Client: A phenylalanine, with leucines and methionines nearby, marks the helical site I want to bind on an integrase/recombinase from Bacillaceae.

The target is MKNNDFQELLQNFFLKWMMGQKKVSPSTIQAYKDTFRILLKYMNEEHGVKAISISMEAIDADAIIGFLHYLENNRRNTFRTVNNRLAAIKSFMEYVSYECPEYSGTVRKIKAIPFRK

My starting minibinder is MDEEERELLRIAKFFLYQAIEEPATPEQRREFRELIEKVKATGNEKLLKIVEDIFDVFLRFAESDEEED

Consultant: That is target F14. The binder meets the site with helices 1 and 3, and the starting design is our first reference. All structures and binding outcomes here come from computation, with nothing measured.

Client: What does K13→R/F61→Y do?

Consultant: It is predicted to bind about as well, so the reference stays. In helix 1, arginine keeps the lysine's contacts with target Q11, N12 and L15 and adds hydrogen bonding to Q11. In helix 3, tyrosine loses the phenylalanine's hold on target F14, I29 and K33, and the pose shifts. Gains and losses may cancel.

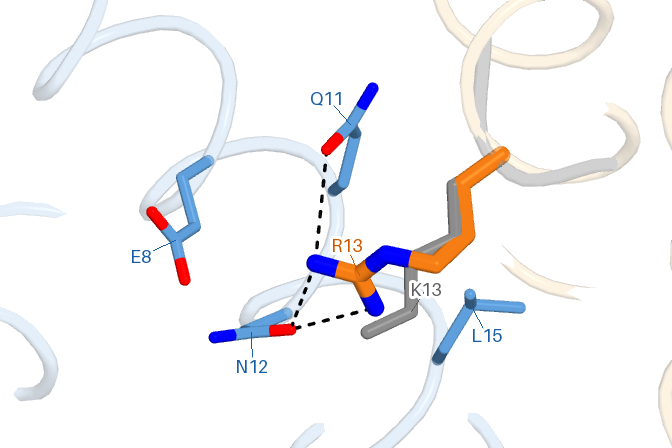
K13→R beside target E8, Q11, N12 and L15, with the old side chain gray, the new one orange and target residues blue. The close-ups each come from a single predicted structure, whose polar contacts are dashed; the text follows the consensus of the predictions, so the two can differ.

Client: And L16→N, in helix 1?

Consultant: Expect a far weaker binder. Leucine lies against target L15, whereas asparagine meets Q11, and binder Y17 and I20 lose contact with target L10 and F14 respectively. A polar amide probably covers this greasy surface poorly.

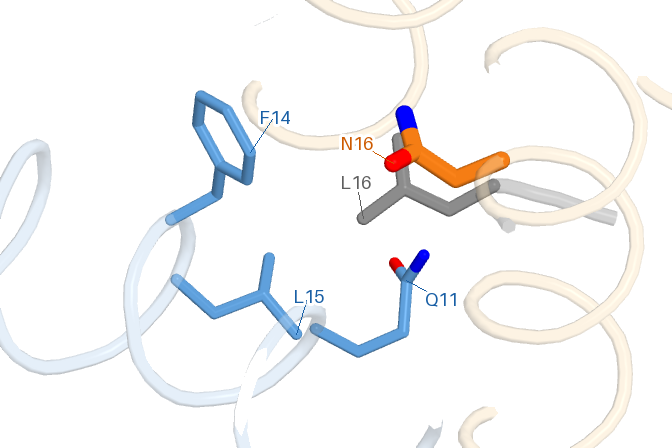
L16→N with target Q11, F14 and L15.

Client: How about R60→Q, in helix 3?

Consultant: It is predicted to bind worse. Arginine only grazes target P26 and I29, as does glutamine, which also brushes Q30. Binder Y17 loses contact with target L10, but the local contacts offer no clear explanation.

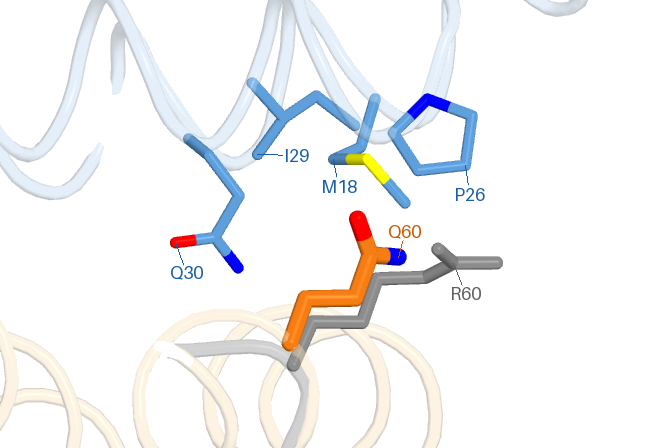
R60→Q with target M18, P26, I29 and Q30.

Client: What happens with I20→T?

Consultant: The variant is predicted to bind far worse. This helix 1 isoleucine nestles among target L10, F14, F36 and K33. With threonine, no reliable binding arrangement emerges. I infer that a smaller, polar side chain cannot satisfy this largely hydrophobic pocket.

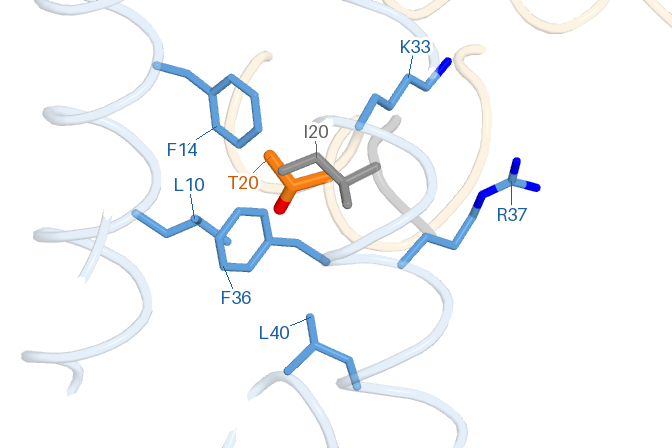
I20→T with target L10, F14, K33, F36, R37 and L40.

Client: And I20→Q?

Consultant: That too is expected to be a far weaker binder, and its placement is uncertain. Glutamine has more reach than threonine, so length alone seems insufficient. Both bring polar groups where isoleucine offers only hydrocarbon.

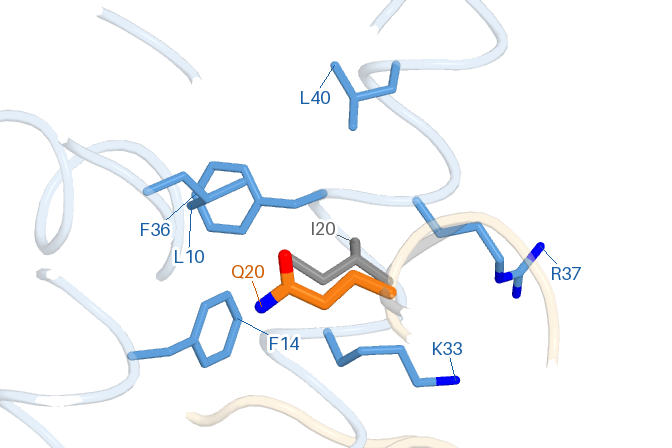
I20→Q, laid onto the reference pose, with target L10, F14, K33, F36, R37 and L40.

Client: What about Y17→H?

Consultant: It is predicted to bind much worse. From helix 1, tyrosine rests against target Q7, L10, Q11 and A51 and hydrogen-bonds to the A51 backbone. The histidine variant has no dependable pose, perhaps because the smaller, more polar ring cannot both cover that surface and reach the backbone.

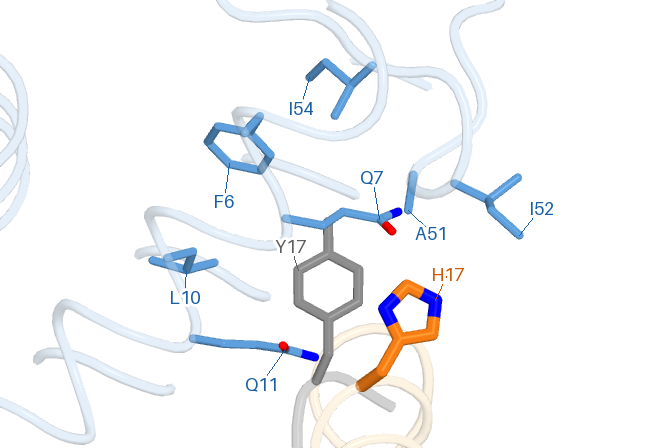
Y17→H with target F6, Q7, L10, Q11, A51, I52 and I54.

Client: How does F61→L/S64→W fare?

Consultant: Predicted binding is about the same. Of the phenylalanine's target partners, leucine keeps only K33. One turn along helix 3, tryptophan lies across target P26, I29 and Q30, where serine just brushes Q30 and K33. The new ring may compensate for the lost one, but neither mutation is carried forward.

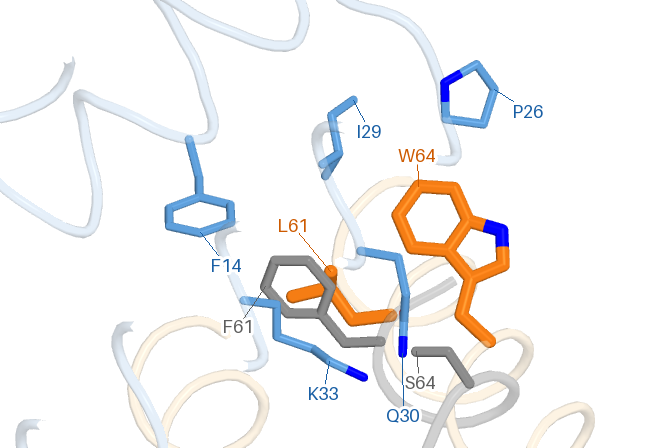
F61→L/S64→W with target F14, P26, I29, Q30 and K33.

Client: And E21→A/S64→A?

Consultant: This variant is predicted to bind better and becomes the reference. Binder E21, in helix 1, sits against target A51, while A21 only skims R37, L40 and A51. Binder A64 settles against target Q30, though I20 loses target F36. Alanine favors helices, and removing glutamate may spare a charge from partial burial, but neither mutation can be credited separately.

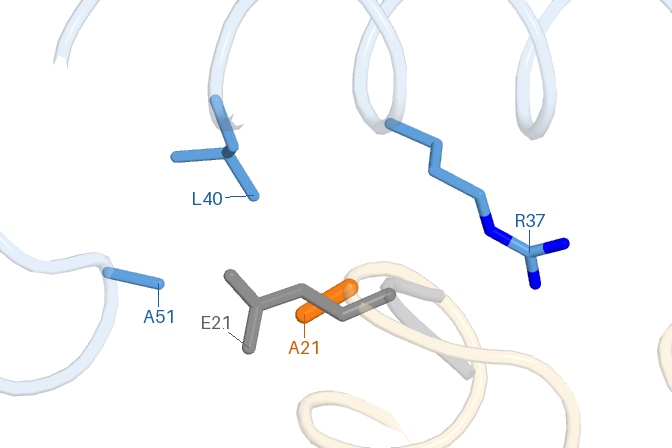
E21→A with target R37, L40 and A51.

Client: From there, what does A19→K do?

Consultant: It is expected to be a far weaker binder. This helix 1 alanine makes a backbone hydrogen bond to target R37. With lysine, that bond disappears, as does binder P23's contact with R37, and a positive charge lands near target K33. Repulsion is a plausible cause.

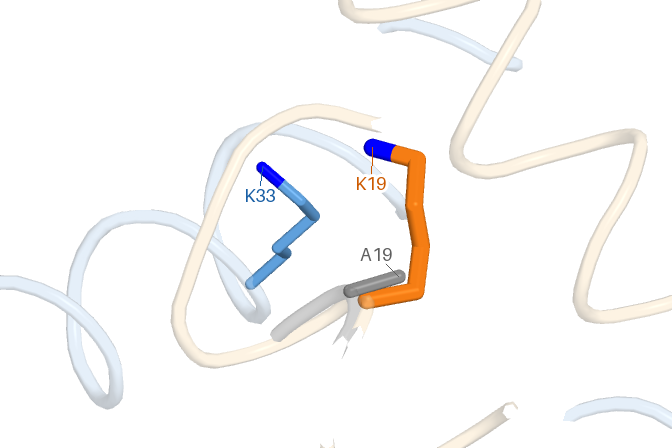
A19→K with target K33.

Client: What about Y17→I?

Consultant: The prediction is that it binds far worse. Isoleucine retains only target Q7, giving up L10, Q11 and A51 along with the hydrogen bond. Contacts gained elsewhere do not appear to compensate. Hydrophobicity alone seems a poor substitute for tyrosine's long ring and hydroxyl.

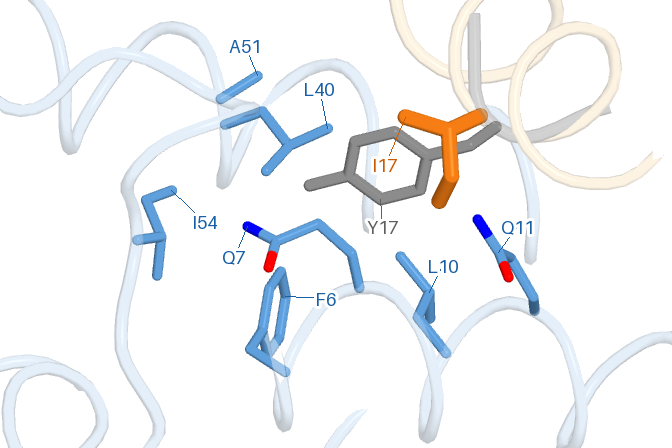
Y17→I with target F6, Q7, L10, Q11, L40, A51 and I54.

Client: And Y17→V/A64→L?

Consultant: A much weaker binder is expected. Valine touches target Q7 and A51 but loses L10, Q11 and the hydrogen bond. Leucine extends the alanine's contact with target Q30 to I29 and K33, while binder K13 and L16 leave target L15. Given the other mutations at binder position 17, I suspect the missing tyrosine, although leucine's effect is not isolated.

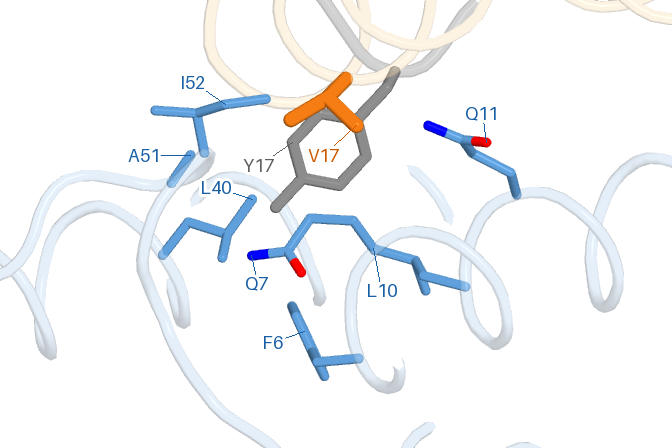
Y17→V with target F6, Q7, L10, Q11, L40, A51 and I52.

Client: What does E22→K change?

Consultant: It is predicted to bind much like the reference, which stays. Glutamate and lysine alike only brush target R37 from this binder loop, so the position is probably too exposed for its charge to matter much.

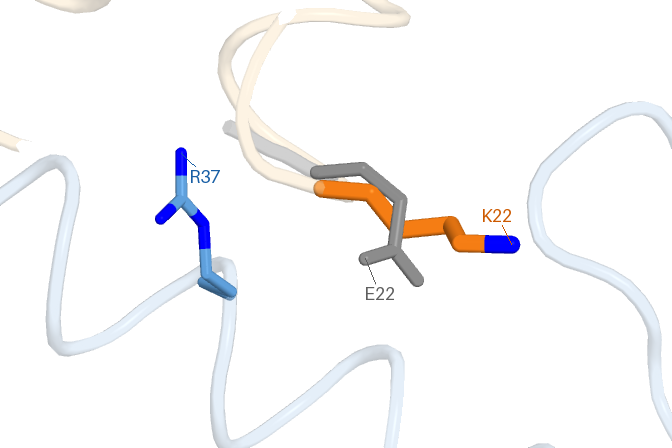
E22→K with target R37.

Client: And E67→L, at the end of helix 3?

Consultant: Expect a binder of similar strength, so the reference stands. Neither side chain has a lasting contact with the target. Binder E22 gains a salt bridge to target K41 and binder K13 loses a backbone hydrogen bond to target Q11, with no evident net effect.

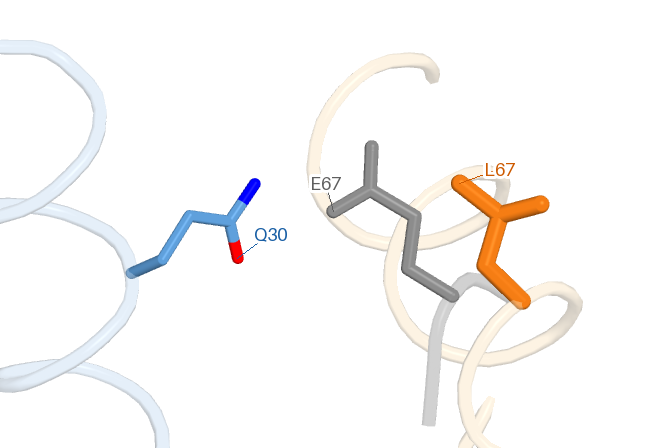
E67→L with target Q30.

Client: How about V57→L, also in helix 3?

Consultant: It is expected to be a stronger binder and becomes the reference. Valine contacts target M18, and leucine keeps that contact while reaching target F14. The longer hydrocarbon side chain probably fills this hydrophobic patch more completely, even though binder K13 loses its backbone hydrogen bond to target Q11.

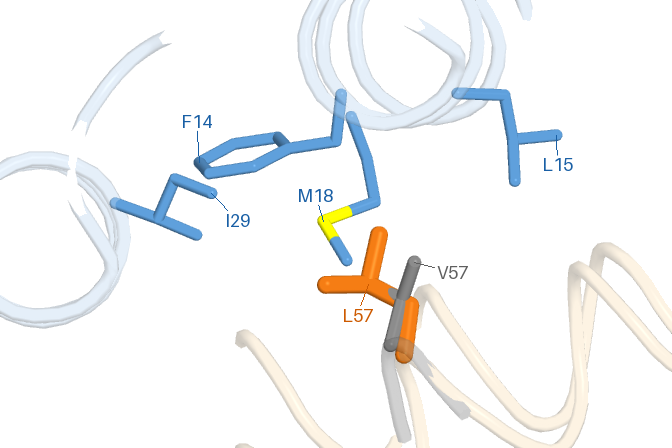
V57→L with target F14, L15, M18 and I29.

Client: What happens with L47→N/I54→T?

Consultant: The variant is predicted to bind about equally well and is not kept. Both positions are in binder helix 3. Position 47 stays clear of the target with either residue, and threonine at 54 rests on target L15 as isoleucine does. Its branched shape and methyl group may suffice there.

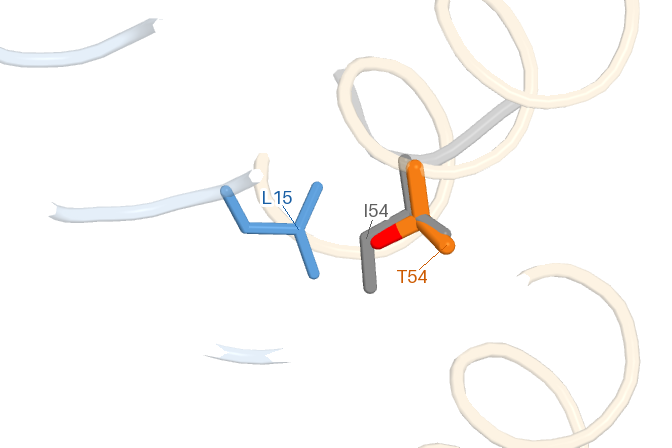
I54→T with target L15.

Client: And F14→L/Q18→L, in the binder's helix 1?

Consultant: Predicted binding is essentially unchanged, and the reference stays. Binder F14 lies against target Q7 and I52, while leucine only grazes those and Q11. Binder Q18 has no persistent target contact, and its replacement just brushes I52. The ring seems dispensable, at least in this pairing.

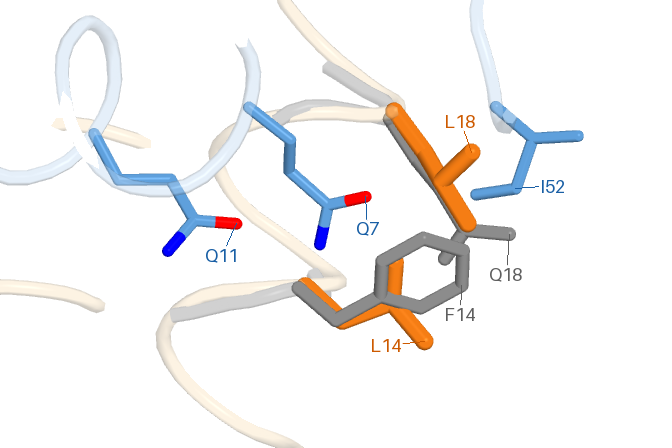
F14→L/Q18→L with target Q7, Q11 and I52.

Client: Which design comes out best overall?

Consultant: The one carrying E21→A/V57→L/S64→A. It is predicted to bind far better than the start, with a confidently modelled interface.

Its sequence is MDEEERELLRIAKFFLYQAIAEPATPEQRREFRELIEKVKATGNEKLLKIVEDIFDLFLRFAEADEEED

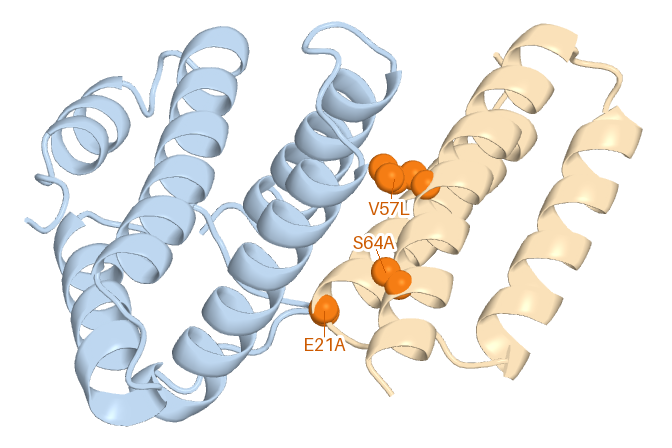
The final complex, with the target pale blue, the binder pale orange and side chains that differ from the start as orange spheres.

Client: So what does this target want from a binder?

Consultant: The predictions favor hydrophobic coverage anchored by helix 1. Keep tyrosine at binder 17, against target F6, Q7, L10, Q11 and A51 and hydrogen-bonded to the A51 backbone. Keep isoleucine at binder 20, against target L10, F14 and K33, and leucine at binder 16, against target L15.

In helix 3, they favor leucine at binder 57, spanning target F14 and M18, and arginine over glutamine at binder 60, which meets target M18 in the final model. Alanines at binder 21 and 64 are favored as a pair. Binder 22 and 67 look tolerant, as do 13, 14, 18, 47, 54 and 61 in the combinations tried.

Avoid polar side chains at binder 16 and 20, smaller substitutes for binder Y17, and a positive charge at binder 19, beside target K33.